# Fitting a nanobody to a bacterial PAS domain

The surface covered by this nanobody combines a helix bearing both hydrophobic and polar side chains with neighbouring loops and strands. It belongs to a PAS domain-containing protein from Oceanospirillaceae. All structures and outcomes here are computed predictions, and real binding may differ.

Target sequence: MTQFEDFEALIGNANVGIHCVDKNGYIIYANAQELETLGYQRDEYIGHHVSEFEVEEGSLQQLMFLLNSMSTLENYPYKVKGKNGIKHIVFHSSIYQKEGEFVHTRCFGNEVDPAIFEVYQRLLAQ

Starting nanobody: QVQLVESGGGSVQAGGSLRLSCAASGNIRSIYNMGWFRQGPGKEREGVASIDTSNGNSYYTDSVKGRFTISQDNAKNTIYLQMNSLKPEDTAMYFCAGQVRDDGLGPNLFQYDYWGRGTQVTVSS

Co-folded model of the target and the binder:
């Protein structure tokens, strides 16, 4: 047997939160782990603007500014408003482009303990 | 249409300071965010700082945090970049850029729509 499962099933069953955001800031995809981590039903998260989930004022604009610089973000600590409280997420993000035009983000993230989150914040500040 | 014109570039020794200005004209009411980008010799263009023109909140890349300050003067439709403790690696062409609200679809978070021609900053050791 040469093959793994199809990509939709592979991504959908990943133990990492995965979501994609379009150029206007709307979430267009989230896998099951993303929804479970944040505590949302699909219709409470997908189709909504990322600003609805901002915890710290300005943190979304900082994240968007860094992504607009066409940089790949790695080990980026970001707080997200979950259904039942604040979630401390470490993100890995990049941008999918087609023919030089922005299409959507690719965001991979896991919740981490707040103490670990602080370590990532200190490393980012260096 | 929006026009952005930078000024204030020049040469300075390491440890020195410069203040860049970017004057915006035209249909500036559509602008919700403005920023500074830079491109050094042989390097890719990178973000430096941005400011939300509605509330004045500012954002920085880590390499300039604590040394550079972005600000705005709403009466003059101008943003500034105060650059302190300059290092040779800050040498670059500095560009002003603006993001506009896309009517009917919300703001475009991932595209700067207008760009200035740039102003050169050179920091000598």
């Amino acid at each position: 047997m040469t093959q793994f499962e199809d990509f939709e099933a592979l991504i959908g069953n990943a133990n990492v939160g995965i979501h994609c955001v379009d150029k206007n800031g709307y979430i267009i995809y989230a896998n099951a782990q993303e929804l479970e981590t944040l505590g949302y039903q699909r219709d409470e998260y997908i189709g909504h603007h990322v600003s609805e989930f901002e915890v710290e004022e300005g943190s979304l604009q900082q994240l968007m500014f860094l992504l607009n610089s066409m940089s790949t973000l790695e080990n980026y600590p970001y707080k997200v408003k979950g259904k039942n409280g604040i979630k401390h997420i470490v993100f890995h993000s990049s941008i999918y482009q087609k023919e030089g035009e922005f299409v959507h983000t690719r965001c991979f993230g896991n919740e981490v303990d707040p103490a670990i989150f602080e370590v990532y914040q200190r490393l980012l500040a260096q | 249409q929006v026009q952005l014109v930078e000024s204030g570039g020049g040469s300075v020794q390491a440890g020195g300071s410069l203040r860049l200005s970017c004057a915006a004209s035209g249909n500036i009411r559509s602008i919700y965010n403005m920023g500074w980008f830079r491109q050094g010799p042989g390097k890719e263009r990178e973000g430096v700082a941005s400011i939300d023109t509605s509330n004045g909140n500012s954002y920085y890349t880590d390499s300039v945090k604590g040394r550079f300050t972005i600000s705005q003067d709403n009466a003059k439709n101008t943003i500034y970049l105060q650059m302190n403790s300059l290092k040779p690696e800050d040498t670059a062409m500095y560009f002003c850029a603006g993001q506009v609200r896309d009517d009917g679809l919300g703001p475009n978070l991932f595209q700067y729509d207008y760009w200035g021609r740039g102003t050169q900053v050179t920091v000598s050791s």

Numbering is sequential along each chain, without an antibody scheme. Residues belong to the binder unless labelled as the target's. Initially, S50, Y59 and T61 lie against the target helix, while L109 and F110 in CDR3 reach between target M64 and the adjoining loops and strands. Each trial modifies the best design so far, the incumbent.

## 1. N57R+G104D+N108P

N57 in CDR2 grazes target E57. In CDR3, N108 brushes target K23 and N24, and G104 has no stable contact. The variant scores above the starting design and becomes the incumbent. R57 forms a salt bridge with target E57, and framework G47 gains a backbone hydrogen bond to target S69. The charge pair plausibly helps, although D104 and P108, neither in steady contact, could contribute through loop shape.

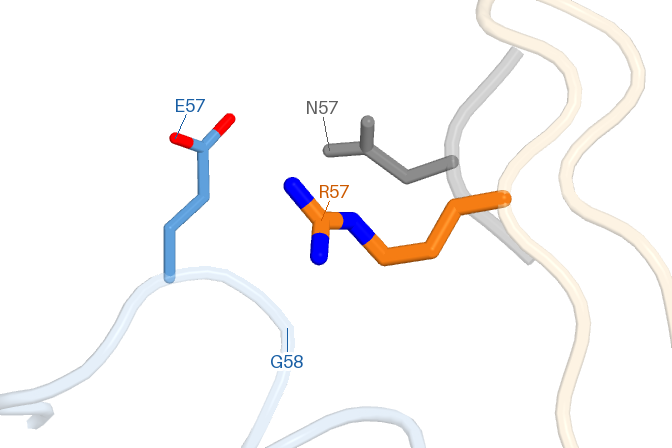
N57R beside target E57 and G58, with the old side chain gray, the new one orange and target residues blue. The close-ups each come from a single predicted structure, whose polar contacts are dashed; the text counts only contacts that most of the models share.

## 2. Y59G

Y59 in CDR2 rests against target G58, Q61, Q62 and F65. Its replacement is predicted to be damaging. The binder can no longer be placed reliably, probably because glycine removes a broad contact with the helix.

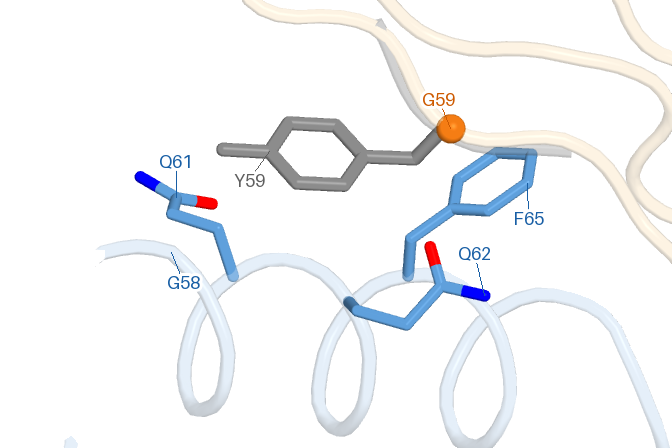
Y59G overlaid on the earlier pose, with target G58, Q61, Q62 and F65.

## 3. Y59F+F110L+Y112N

Y59 covers the helix, F110 contacts target K23, M64, F102 and T105, and Y112 skims target F65 and N68. This combination scores far below the incumbent. Its docking is uncertain; losing two aromatic rings and the Y59 hydroxyl may weaken several contacts at once.

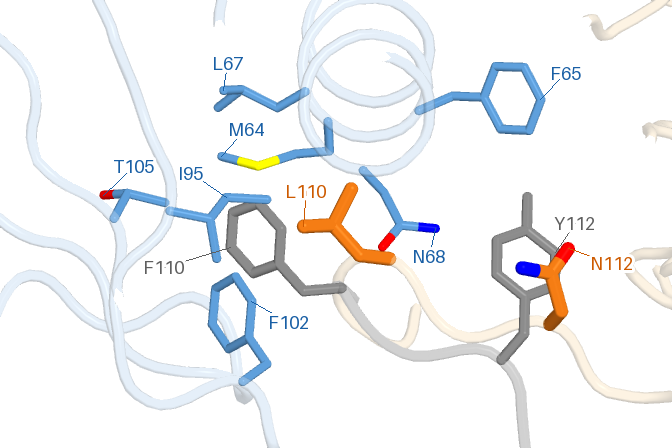
F110L and Y112N with target M64, F65, L67, N68, I95, F102 and T105.

## 4. P107K

P107 in CDR3 lightly touches target N24 and H49. Lysine is inferior by the score. K107 only grazes target K23 and N24, and the binder shifts: Y32 and F37 gain helix contacts, but backbone bonds from G47 to target S69 and F110 to target K23 disappear. In this setting, the exchange appears unfavorable.

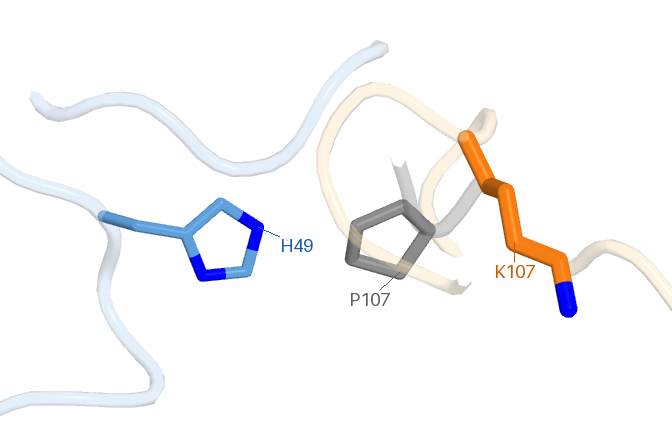
P107K beside target H49.

## 5. Y59W

The tyrosine spanning target G58, Q61, Q62 and F65 gives way to a larger ring. The variant scores below the incumbent. W59 keeps these contacts except target G58, while G47 loses its backbone bond and L109 its packing on target G25 and M64. The bulkier indole may disturb the fit elsewhere.

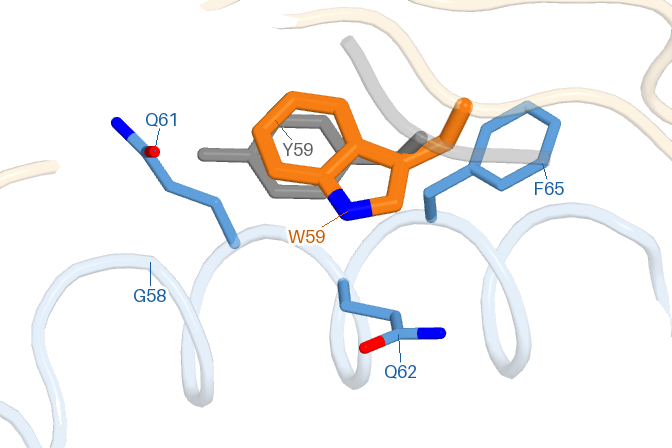
Y59W with target G58, Q61, Q62 and F65.

## 6. Y32G+S50Q+Y59F+Y112V

All four positions face the helix: Y32 in CDR1 brushes target Q61, S50 and Y59 meet target F65, and Y112 grazes it. The set is predicted to be severely damaging. No dependable arrangement emerges, perhaps because aromatic surface is lost while glutamine crowds serine's space.

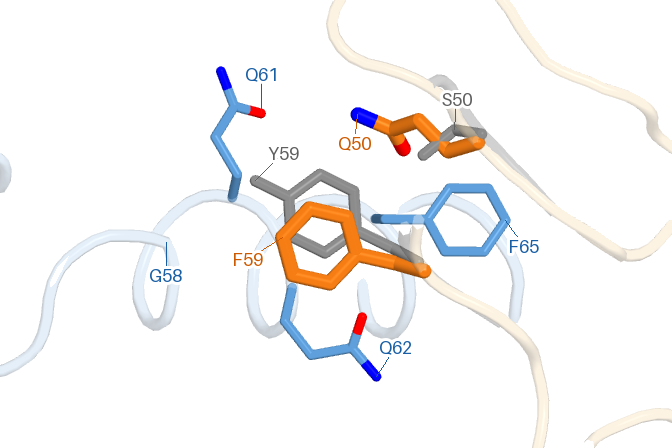
Y59F and S50Q overlaid on the earlier pose, with target G58, Q61, Q62 and F65.

## 7. R57N+L109I+Y112F

R57 pairs with target E57, L109 contacts target G25, H49 and M64, and Y112 skims the helix. By the score, the result is inferior. Its placement is unresolved. Asparagine cannot keep the salt bridge, a plausible cost that is not separable from the other substitutions.

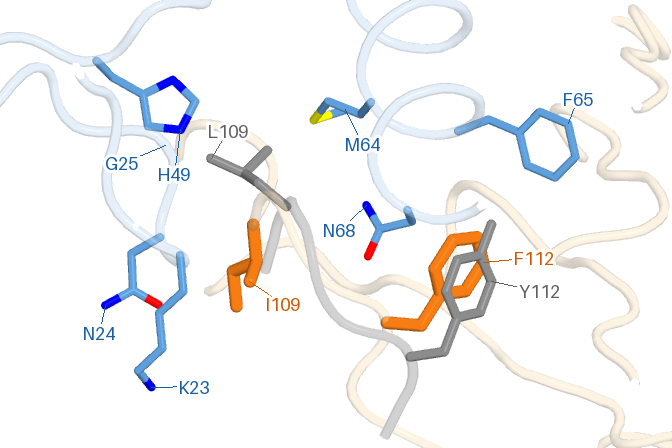
L109I and Y112F with target K23, N24, G25, H49, M64, F65 and N68.

## 8. S50Y+R57K+Y112N

S50 sits against target F65, with Y112 nearby, and R57 engages target E57. The variant falls far below the incumbent in score and lacks a reliable binding geometry. Since lysine preserves the charge, crowding at position 50 or loss of the Y112 ring may matter more.

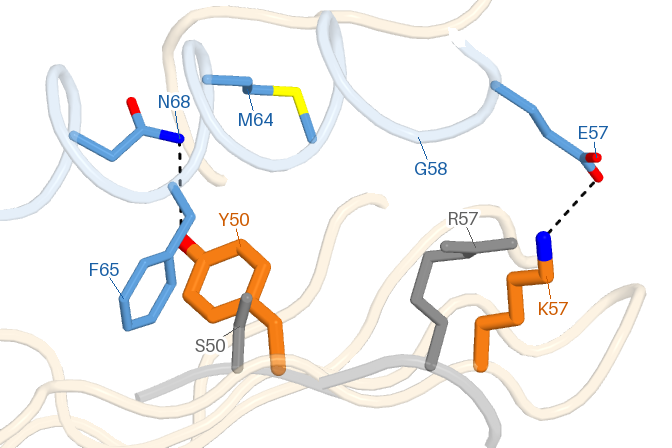
S50Y and R57K with target E57, G58, M64, F65 and N68.

## 9. Y59H+L109E+Y112K

Y59 and, loosely, Y112 touch the helix, while L109 lies against target G25, H49 and M64. These substitutions are predicted to be strongly damaging. The complex is poorly defined, possibly because charges near target M64 and F65 are costly to shield from water.

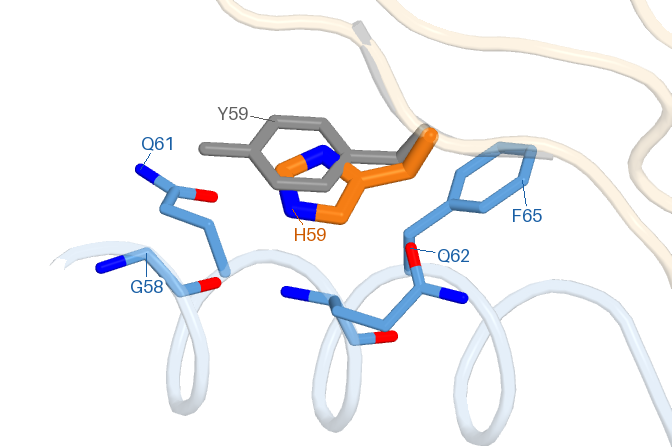
Y59H overlaid on the earlier pose, with target G58, Q61, Q62 and F65.

## 10. Y32R+Y59F+F110L+Y112M

The three tyrosines border target Q61 or F65, and F110 reaches target M64 and F102. This design scores below the incumbent. With no trustworthy placement, contacts cannot explain the result, though leucine and methionine may be poor substitutes for flat rings.

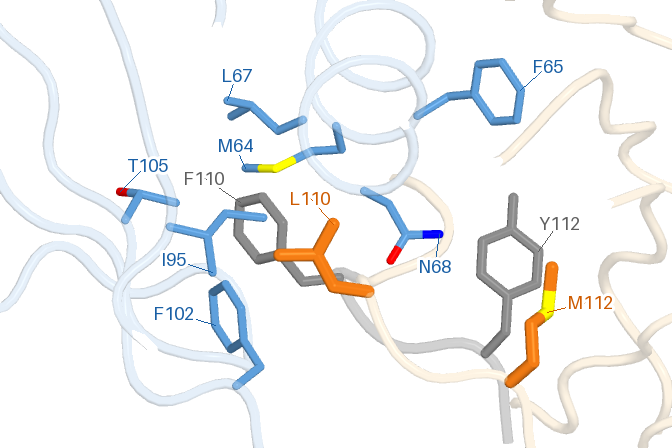
F110L and Y112M with target M64, F65, L67, N68, I95, F102 and T105.

## 11. T53I+L105T+P107K+Q111I

T53 and L105 make no lasting contact, P107 brushes target N24 and H49, and Q111 grazes target K23. The combination is far superior by the score and becomes the incumbent.

I111 packs against target K23 and F102 and forms a backbone hydrogen bond with that lysine. K107 meets target H49, T105 skims target Y26, and I53 remains free. N33 and F37 gain helix contacts, while G47 loses its bond and L109 loosens. Isoleucine plausibly suits the target's aromatic ring and lysine's hydrocarbon stem, but its contribution is not isolated. P107K, damaging alone, is carried forward in this new context.

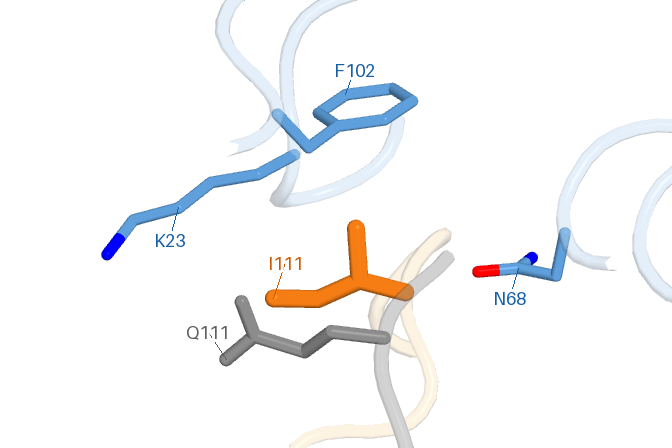
Q111I with target K23, N68 and F102.

## 12. Q99P+K107L+P108M+L109G

K107 and P108 contact target H49, while Q99 and L109 lightly touch target M64. The variant scores far below the incumbent. L107 and M108 still engage target H49, and P99 and M108 reach target M64, but F110 loses target F102. Relocating a proline and adding glycine may upset the shape of CDR3.

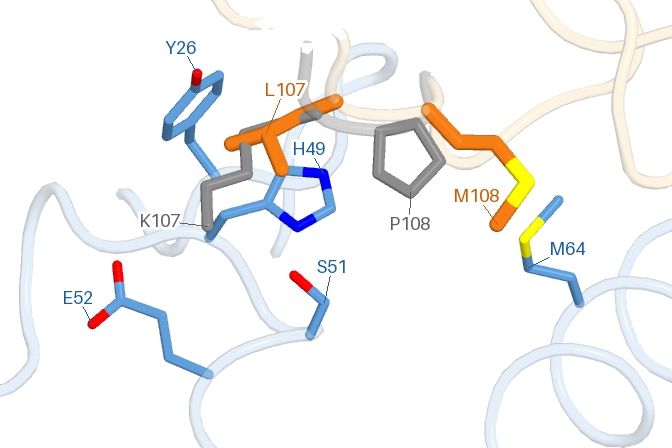
P108M and K107L with target Y26, H49, S51, E52 and M64.

## 13. R57H+F110V+I111S

R57 pairs with target E57, F110 nestles among target V21, K23, G25, M64, L67, F102 and T105, and I111 adjoins it. The change is predicted to be damaging. H57 loses steady contact, while V110 and S111 keep the backbone bonds but cover less of the target. New salt bridges, K107 to target E52 and D113 to target K23, apparently fail to compensate.

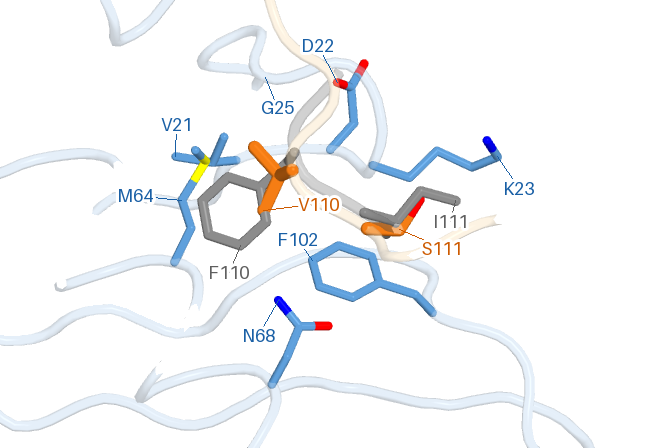
F110V and I111S with target V21, D22, K23, G25, M64, N68 and F102.

## 14. Y59F+F110L+I111N+Y112D

Y59 now hydrogen-bonds to the backbone of target G58, F110 and I111 share target F102, and Y112 rests on target F65 and N68. The result is greatly inferior by the score. No convincing complex forms, probably reflecting the lost hydroxyl together with smaller or more polar groups facing hydrophobic surface.

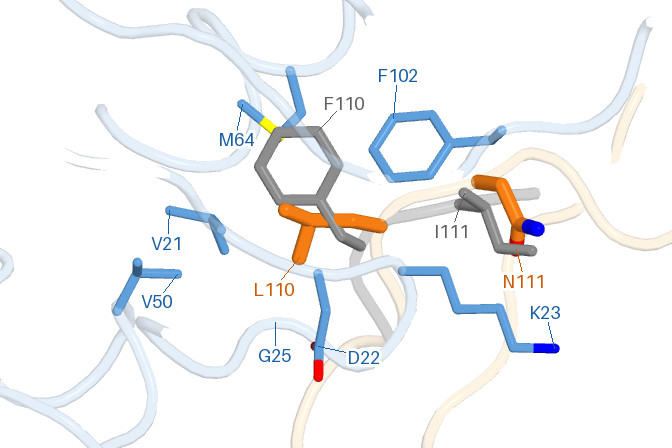
F110L and I111N with target V21, D22, K23, G25, V50, M64 and F102.

## 15. K107L+P108M+L109P+I111M

K107 and P108 lie against target H49, L109 touches the target only lightly, and I111 contacts target K23 and F102. The design scores far below the incumbent. Contacts do not explain this, since they persist and even extend to target Y26 and L60. As in trial 12, losing lysine's charge or the constraint of P108 may contribute.

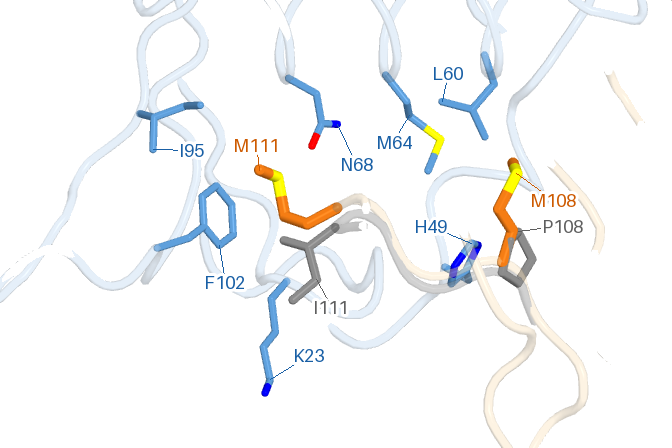
I111M and P108M with target K23, H49, L60, M64, N68, I95 and F102.

## 16. N33S

N33 in CDR1 packs against target Q61 and hydrogen-bonds to it. Serine is predicted to be highly advantageous, and the variant becomes the incumbent. S33 only grazes that glutamine, but Y32 now settles on target Q61 and M64, and T61 on target F65. The smaller residue probably lets its neighbours fit the helix better, outweighing the lost bond.

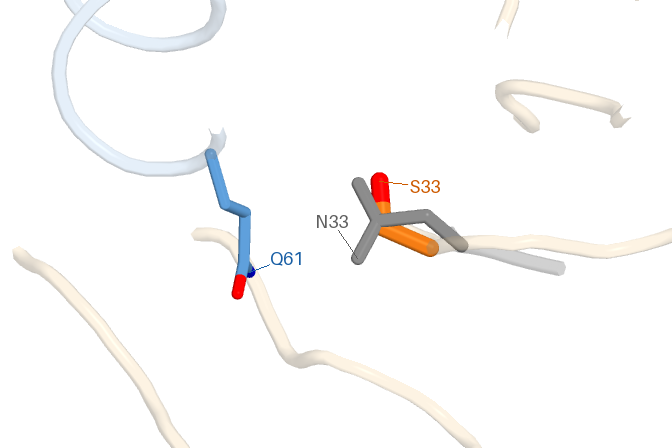
N33S beside target Q61.

## What the target favors

The best design carries N33S+T53I+N57R+G104D+L105T+P107K+N108P+Q111I. It scores far above the start, with a confidently predicted interface.

Final nanobody: QVQLVESGGGSVQAGGSLRLSCAASGNIRSIYSMGWFRQGPGKEREGVASIDISNGRSYYTDSVKGRFTISQDNAKNTIYLQMNSLKPEDTAMYFCAGQVRDDDTGKPLFIYDYWGRGTQVTVSS

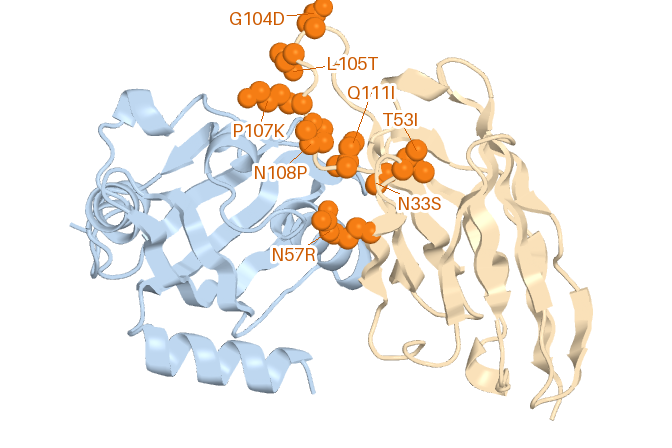
The final complex, with the target pale blue, the binder pale orange and side chains differing from the start as orange spheres.

The predictions favor a hydrophobic CDR3 anchor: phenylalanine at 110 among target V21, M64, L67 and F102, and isoleucine at 111, both with backbone bonds to target K23. Along the helix they favor tyrosine at 59, supported by aromatic Y32, F37 and Y112, with small serines at 33 and, less certainly, 50. Positive R57 and K107 complement target E57 and E52, while P108 rests against target H49 and M64.

Single substitutions argue against glycine or tryptophan at 59 and show that lysine at 107 is no gain by itself. Combined substitutions suggest avoiding bulk at 50, smaller residues at 110, polar ones at 111, and replacement of P108 or Y112. Added contacts appear to help only when the main anchors and the loop that presents them remain well seated.